The target is a DNA-binding transcriptional regulator of the MarR family from Propionibacteriaceae.

Target sequence: MTHMTTEHKPEPDGPAVAAGVRRVQVLSDKVQRHLARLLEVNPTDLSAMEHLLERGPMTASELAGRMEMSTAATTHVIDRLSRAGHVRRAAHPSDRRKVSVEPEPESVERAMTELRPIIAGVVRAASARTPEERAVIASFLDDVAGFYDSLLDEPGR

Starting minibinder sequence: MDPRREFRRLLREEERLRRRFDRLYGRFFDDEEDSIYYRYFRNMAELFRRLERGADAGEVDYLRRALRVLRRSVEFYAELERRYLPD

In silico complex, binder last:
């Protein structure tokens, strides 16, 4: 007669897996807030930096349009970022008579430096798995990401 | 060597490294913040391509600082490739 202790032993299941996803999300948010403190930026500052990184150098007026803010309010953001060493003003690449805003390379490097240990940790954790184990993990994470993408892409709300 | 040429060379190497990781781990870089930084380096390469001959000292200084950041990024991923990825 075999003992059925394995049937009573807790197994990773849907709630345990969901808890793992939630824990990573909570920790990711804490890391983002930690990075914001290290860089001395607020959420509006971060939004401005993201536009500049993604779209390249642009005028204060162009940035204001992308941020859906007044030019005056955007100039205050730019001044704050400039004083903190995150952006500079330079000649616009398409029209040298215009002044554009662009990220300071050292600001980019500071942000990247803080992310590198996380990237290395993920690569190490993935490399410790067999190809089959990675495929299963990747499939699950794709499913989760797909649910989040569907929430973001709903037309009309 | 010409900083613009070196910038393009390093950008191609970073793209090679990204593709290597994506092949081995599947979608490793698809939605990561690394894509926004890769976008930054691509924008810098385009900016430097558009600069007139005789770029002023400030433009040259900016290019060299951006090049240093890109080089360190490539070095980081190359080390990860060497340490953790198969030959």
């Amino acid at each position: 007669m075999t003992h059925m202790t394995t049937e009573h032993k807790p197994e990773p299941d849907g709630p345990a897996v969901a808890a793992g996803v939630r824990r990573v999300q909570v920790l990711s948010d804490k890391v983002q807030r930690h990075l914001a403190r290290l860089l001395e930026v607020n959420p509006t500052d971060l939004s401005a930096m993201e536009h500049l990184l993604e779209r390249g150098p642009m005028t204060a007026s162009e940035l204001a349009g992308r941020m859906e803010m007044s030019t005056a309010a955007t100039t205050h953001v730019i001044d704050r970022l400039s004083r903190a060493g995150h952006v500079r003003r330079a000649a616009h690449p398409s029209d040298r008579r215009k002044v554009s805003v662009e990220p300071e390379p050292e600001s980019v490097e500071r942000a990247m430096t803080e992310l590198r240990p996380i990237i290395a940790g993920v690569v190490r954790a993935a490399s410790a798995r067999t190809p089959e184990e990675r495929a299963v993990i990747a499939s699950f994470l794709d499913d989760v990401a797909g649910f989040y993408d569907s929430l973001l892409d709903e037309p009309g709300r | 060597m010409d900083p613009r040429r070196e910038f393009r060379r390093l950008l191609r190497e970073e793209e090679r490294l990204r593709r290597r990781f994506d092949r081995l781990y599947g979608r490793f870089f698809d939605d990561e913040e690394d894509s926004i930084y890769y976008r930054y380096f691509r924008n810098m390469a385009e900016l430097f391509r558009r600069l007139e001959r005789g770029a002023d000292a400030g433009e040259v200084d900016y290019l060299r600082r951006a090049l240093r950041v890109l080089r360190r990024s490539v070095e980081f991923y190359a080390e990860l490739e060497r340490r953790y990825l198969p030959d």

All structures here, and all judgments of whether a mutation strengthens, weakens or preserves binding, are computed rather than measured.

Round 1 makes the binder mutations Tyr37Asn, Tyr40Lys and Phe76Gln, and predicted affinity falls far below that of the starting design, which serves as the baseline. On the binder's second helix, Tyr37 lies against a hydrophobic patch formed by the target's Val108, Ala111, Met112 and Leu115, while the short, polar asparagine makes no lasting contact. Nearby, Tyr40 rests on target Leu53, Pro103 and Val108, of which lysine keeps only Leu53. On the third helix, Phe76 covers target Arg116, Ile119 and Ala120, and glutamine reaches only Arg116. The binder also shifts position. Losing so much nonpolar packing probably explains the drop, though no one mutation can be blamed.

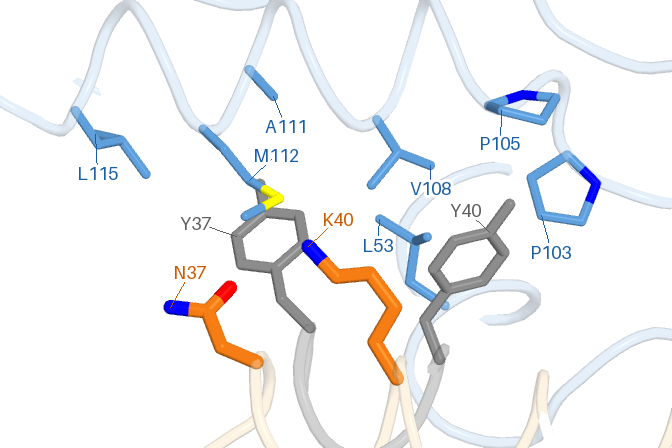
Tyr40Lys and Tyr37Asn, with old side chains in gray, new ones in orange, and target Leu53, Pro103, Pro105, Val108, Ala111, Met112 and Leu115 in blue. Dashes in these pictures mark polar contacts in a single prediction; the text follows the consensus of the predictions, so the two can differ.

Round 2 combines Leu24Asp, Tyr40Leu and Arg65Trp, and is predicted to diminish binding greatly. Leu24, on the binder's first helix, only grazes target Arg134, so aspartate has little contact to lose. Leucine at position 40 merely brushes the target where the tyrosine ring sat firmly. On the third helix, Arg65 gives up salt bridges to target Glu104 and Glu106. In a shifted pose, the tryptophan lies against target Leu53, Pro103 and Pro105 and hydrogen bonds to the Pro103 backbone, which apparently does not make up for the losses.

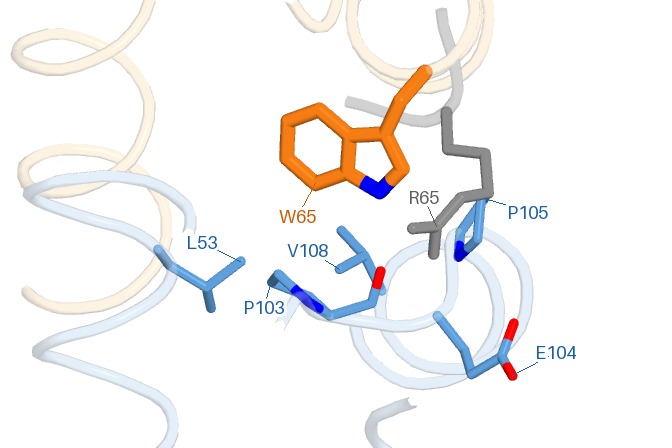
Arg65Trp near target Leu53, Pro103, Glu104, Pro105 and Val108, with the old binder laid onto the new pose.

With Val69Ala in round 3, predicted affinity holds about steady. The valine, on the binder's third helix, sits against target Pro105 and Glu109, and the smaller alanine only skims them. This packing seems to contribute little, and the baseline keeps its valine.

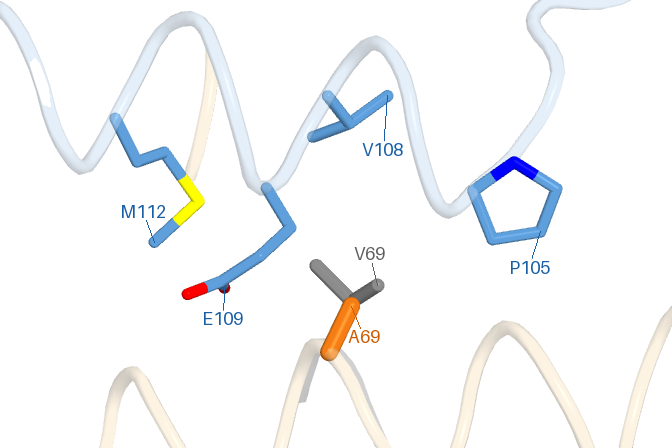
Val69Ala beside target Pro105, Val108, Glu109 and Met112.

Round 4 brings Tyr40Ile, Arg65Tyr and Tyr84Arg, and predicted affinity falls steeply. The variant cannot be placed reliably on the target, so only the old contacts can be read. Besides the ring at position 40 and the charge at 65, the binder loses a third-helix tyrosine that rested on target Val123 and Arg124. Disturbing widely separated parts of the interface at once may leave too little to hold it in place.

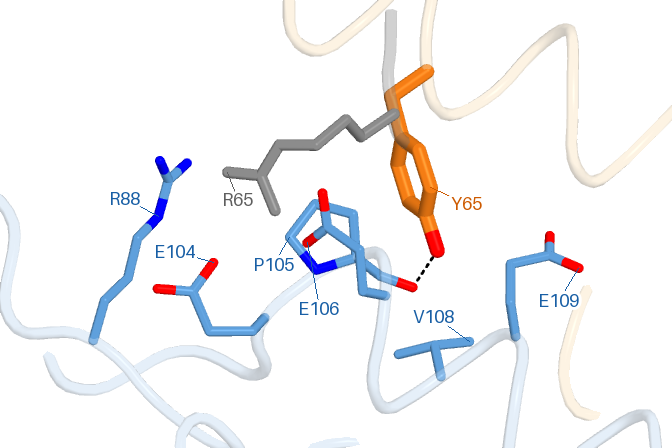
Arg65Tyr with target Arg88, Glu104, Pro105, Glu106, Val108 and Glu109.

In round 5, Ile36Leu leaves predicted binding essentially unchanged. On the binder's second helix, isoleucine contacts target Glu50 and Leu53, and leucine keeps both while adding Glu54. The two side chains match in size and hydrophobic character, which likely makes them interchangeable here. The mutation is not carried forward.

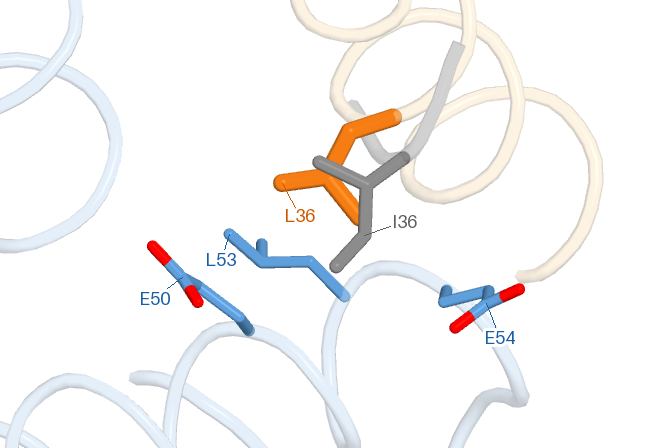
Ile36Leu next to target Glu50, Leu53 and Glu54.

Tyr40Ile, Phe76Glu and Tyr84Asp, together in round 6, are predicted to diminish binding sharply. Isoleucine loses the packing of binder Tyr40 and just grazes target Met112. Glutamate at 76 forms a salt bridge with target Arg116 but leaves Ile119 and Ala120, while aspartate at 84 stays against target Arg124 but leaves Val123. Acidic side chains can look like natural partners for these arginines, yet the rings they replace also covered the hydrophobic residues alongside. The new charge pairing seems unable to repay the combined loss of packing.

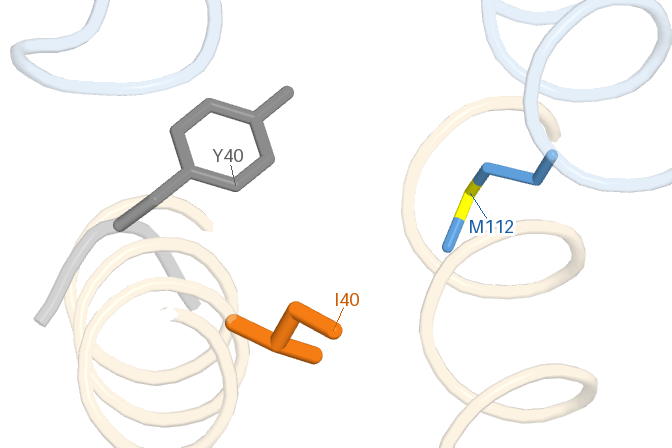
Tyr40Ile and target Met112, with the old binder superimposed on the new pose.

Round 7 introduces Tyr25Leu, Ile36Gly and Val69Lys, and predicted affinity falls by a wide margin. No dependable model of the complex emerges. In the baseline, Tyr25 on the binder's first helix lies against target Ala126, Ser127 and Arg134. Glycine at 36 removes the side chain that met target Glu50 and Leu53 and may loosen its helix, while lysine at 69 may be too long for the space valine occupied. Without new contacts to inspect, these remain guesses.

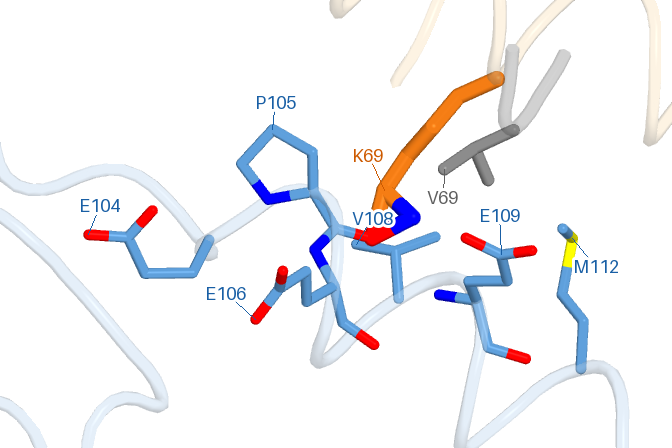
Val69Lys with target Glu104, Pro105, Glu106, Val108, Glu109 and Met112.

Round 8 introduces Tyr37Phe, and predicted affinity rises. Phenylalanine touches the same target residues as tyrosine did, Val108, Ala111, Met112 and Leu115, so the contacts alone do not explain the gain. A plausible reason is that burying a hydroxyl against nonpolar side chains costs it hydrogen bonds to water, and phenylalanine supplies the ring without that penalty. The Tyr37Phe design becomes the baseline.

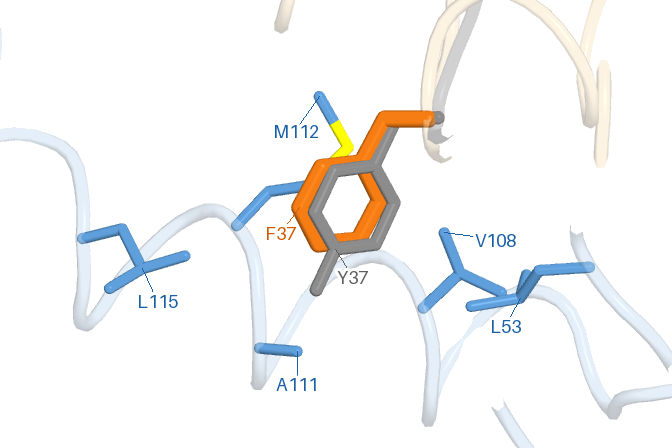
Tyr37Phe among target Leu53, Val108, Ala111, Met112 and Leu115.

Phe28Asp, in round 9, has little effect on predicted affinity. The first-helix phenylalanine lay on target Val122 and Val123, and aspartate finds no stable partner. Meanwhile binder Leu24 settles against target Ala126, Ser127 and Arg134 as binder Tyr25 lets go of the latter two. The first helix appears able to trade one set of contacts for another at little cost. The baseline is unchanged.

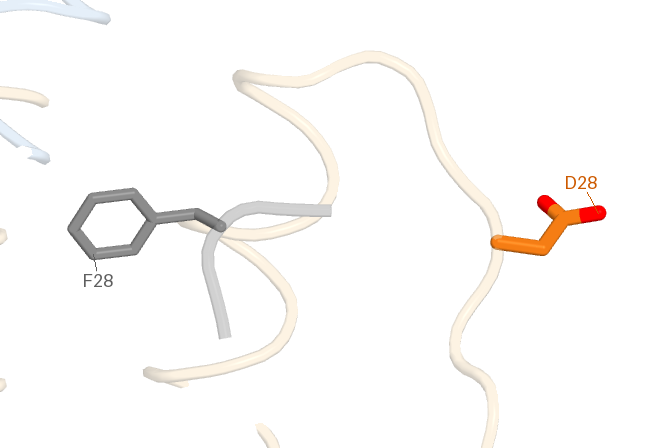
Phe28Asp, with the old binder laid onto the new pose and no target residue close enough to draw.

Round 10 tests Tyr25Phe, which is predicted to preserve binding at about the same level. The ring's partners on the target change from Ala126, Ser127 and Arg134 to the nonpolar Val123 and Ala126. Removing a hydroxyl helped at binder position 37, but here the tyrosine had partly polar surroundings, so there was perhaps no penalty to relieve. The baseline retains Tyr25.

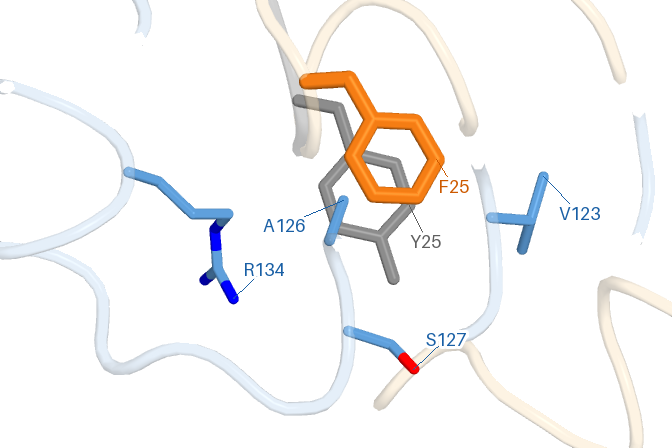
Tyr25Phe beside target Val123, Ala126, Ser127 and Arg134.

After Arg72Leu in round 11, predicted affinity stays roughly where it was. This third-helix arginine forms a salt bridge with target Glu109 but also sits near the like charge of target Arg116. Leucine still leans on Glu109, and a backbone hydrogen bond with Arg116 appears. Removing an attraction and a repulsion together may come out about even, and the mutation is not kept.

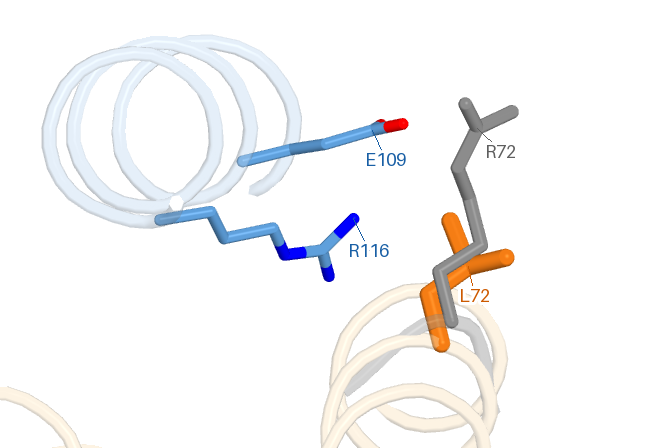
Arg72Leu with target Glu109 and Arg116.

Round 12 applies Tyr40Lys, Leu47Gly and Arg65Asp, a set predicted to diminish binding. Lysine at 40 reaches target Leu53 and Val108 but misses Pro103, and glycine at 47 removes a second-helix contact with target Pro93. Aspartate at 65 still touches target Pro105, but it forfeits the salt bridges to Glu104 and Glu106 and brings a negative charge toward that acidic stretch. The binder moves on the target, and any of these losses could contribute.

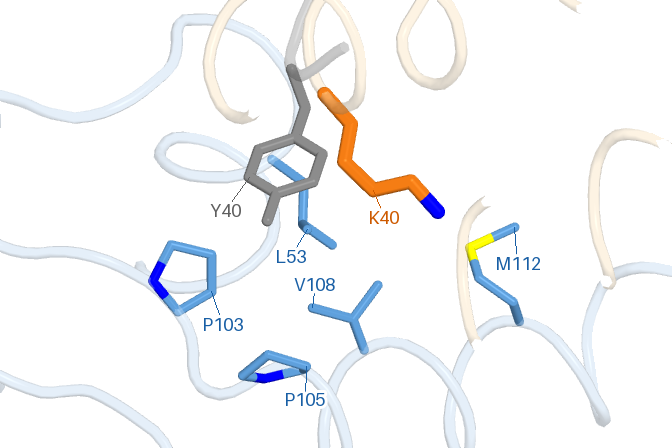
Tyr40Lys among target Leu53, Pro103, Pro105, Val108 and Met112.

Leu24Phe, Phe28Met and Ser73Ala make up round 13, and predicted binding is much the same. The larger side chain at 24 lies on target Ala126, Ser127 and Arg134, with a backbone hydrogen bond involving Arg134. Methionine at 28 leaves target Val122 and Val123 and only brushes Asp142. At third-helix position 73, alanine skims target Met112 and Arg116 as serine did. The first-helix changes may cancel, or neither may matter much, and the baseline stands.

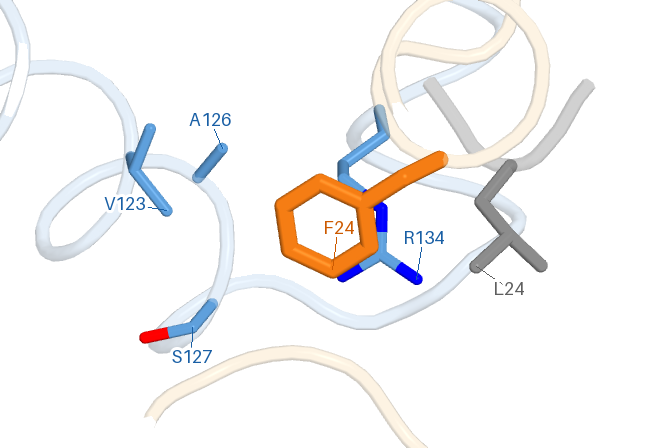
Leu24Phe near target Val123, Ala126, Ser127 and Arg134.

With Phe37Ser in round 14, predicted affinity falls. Of the target patch made by Val108, Ala111, Met112 and Leu115, serine reaches only Met112, and neighboring binder Ile36 loses its contact with target Glu50. Because this mutation comes alone, it suggests that, with the rest of the binder unchanged, a small polar side chain cannot stand in for the ring on this nonpolar surface.

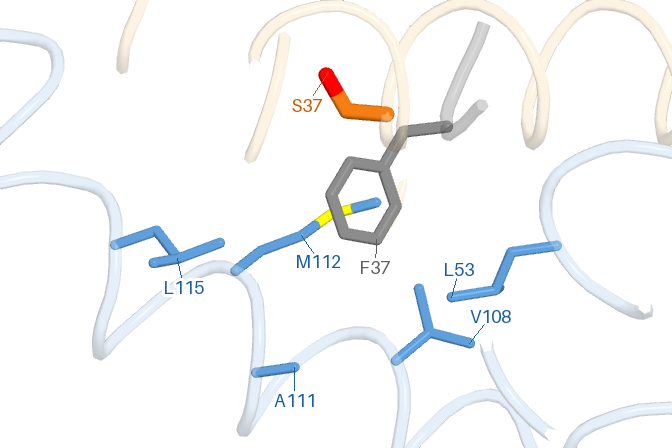
Phe37Ser among target Leu53, Val108, Ala111, Met112 and Leu115.

Round 15 joins Phe37Gly, Asn43Leu and Tyr62Arg, and predicted affinity is about level with the baseline. Glycine at 37 scarcely reaches target Met112. Leucine at second-helix position 43 exchanges hydrogen bonds to the backbone of target Leu53 and Glu54 for packing on Leu53, and still touches Gly56. At third-helix position 62, arginine loses tyrosine's contact with target Pro105 and its hydrogen bond to the Pro103 backbone, but gains a salt bridge to Glu102. Given the serine result, tolerance of glycine is surprising. The other mutations may compensate, although neither is tested alone, and none of the set is adopted.

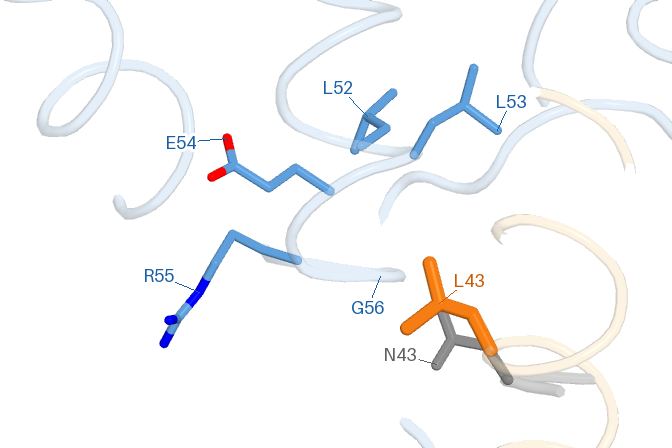
Asn43Leu alongside target Leu52, Leu53, Glu54, Arg55 and Gly56.

In round 16, Glu33Asp, Arg50Tyr and Leu51Gly are predicted to diminish binding severely. The variant has no trustworthy placement, and the old contacts do little to explain why. Binder Glu33 sits in a loop without a steady partner, while on the second helix Arg50 only grazes target Pro93 and Ser94, and Leu51 only grazes target Arg96. One possibility is that glycine destabilizes the binder's own helix.

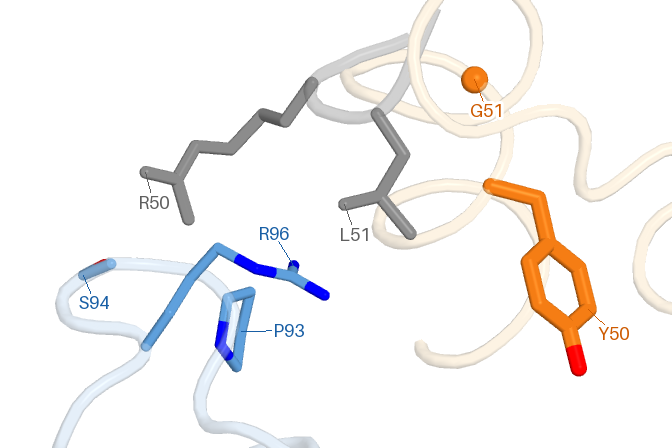
Arg50Tyr and Leu51Gly near target Pro93, Ser94 and Arg96, with the variant laid onto the earlier design's pose.

Round 17 makes the mutation Arg27Pro, and predicted affinity falls. Binder Arg27 paired with target Asp142 in the starting design, but it has no persistent contact in the current baseline, and neither does proline. Since proline lacks the backbone amide hydrogen that a helix uses, it may distort the first helix. In keeping with that, the pose changes: binder Tyr25 leaves target Ser127 and Arg134, and binder Phe28 leaves target Val123.

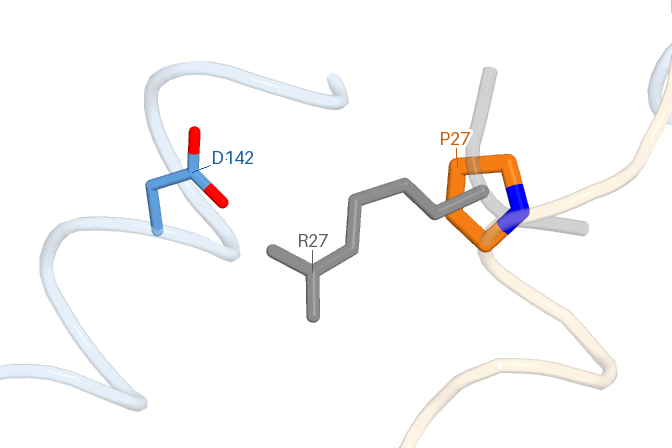
Arg27Pro with target Asp142.

Round 18 combines Phe21Leu, Tyr25Trp and Phe28Tyr, and is predicted to boost binding. The original first-helix residues together covered target Val122, Val123, Ala126, Ser127 and Arg134, yet none of their replacements stays in contact with the target. The gains appear elsewhere: binder Leu51 meets target Pro93, binder Val69 reaches target Met112, and binder Ser73 hydrogen bonds to target Arg116. Releasing the first helix may let the other two seat better, though the credit cannot be divided among the mutations. This variant becomes the baseline.

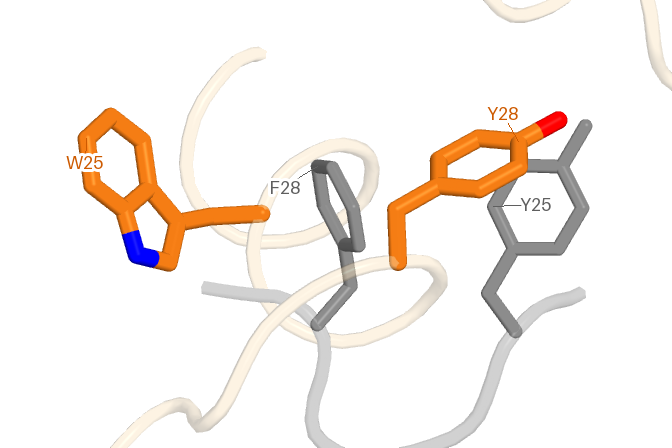
Tyr25Trp and Phe28Tyr, with the old binder laid onto the new pose and no target residue near enough to draw.

The best design overall carries Phe21Leu, Tyr25Trp, Phe28Tyr and Tyr37Phe, and its predicted affinity is far above that of the start.

Final sequence: MDPRREFRRLLREEERLRRRLDRLWGRYFDDEEDSIFYRYFRNMAELFRRLERGADAGEVDYLRRALRVLRRSVEFYAELERRYLPD

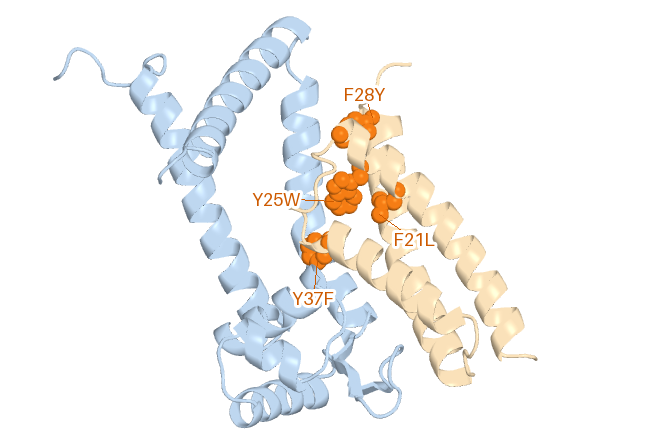
The whole final complex, with the target in pale blue, the binder in pale orange and the side chains that differ from the start as orange spheres.

Against this target, the predictions favor an interface carried by the binder's second and third helices. The clearest preference is for phenylalanine at position 37, over the target's Val108, Ala111, Met112 and Leu115. It outperforms both tyrosine and serine, although glycine is tolerated in one combination. The predictions also favor keeping Tyr40 against target Leu53, Pro103 and Val108, Phe76 against target Arg116, Ile119 and Ala120, and Tyr84 against target Val123, Arg124 and Ser127, along with the positive Arg65 facing target Glu104 and Glu106. Every variant that replaces one of these binder residues fares worse, but always with other mutations present, so their individual worth is uncertain.

There is more freedom elsewhere on the binder, where position 36 accepts leucine, 69 alanine and 72 leucine. The first helix tolerates varied side chains at 25 and 28 and need not grip the target at all. The predictions argue against proline at position 27 in that helix, and against exchanging several interface rings for polar or charged side chains. They also suggest caution with glycine at second-helix positions 36, 47 and 51, each of which appears only in a variant with lower predicted affinity.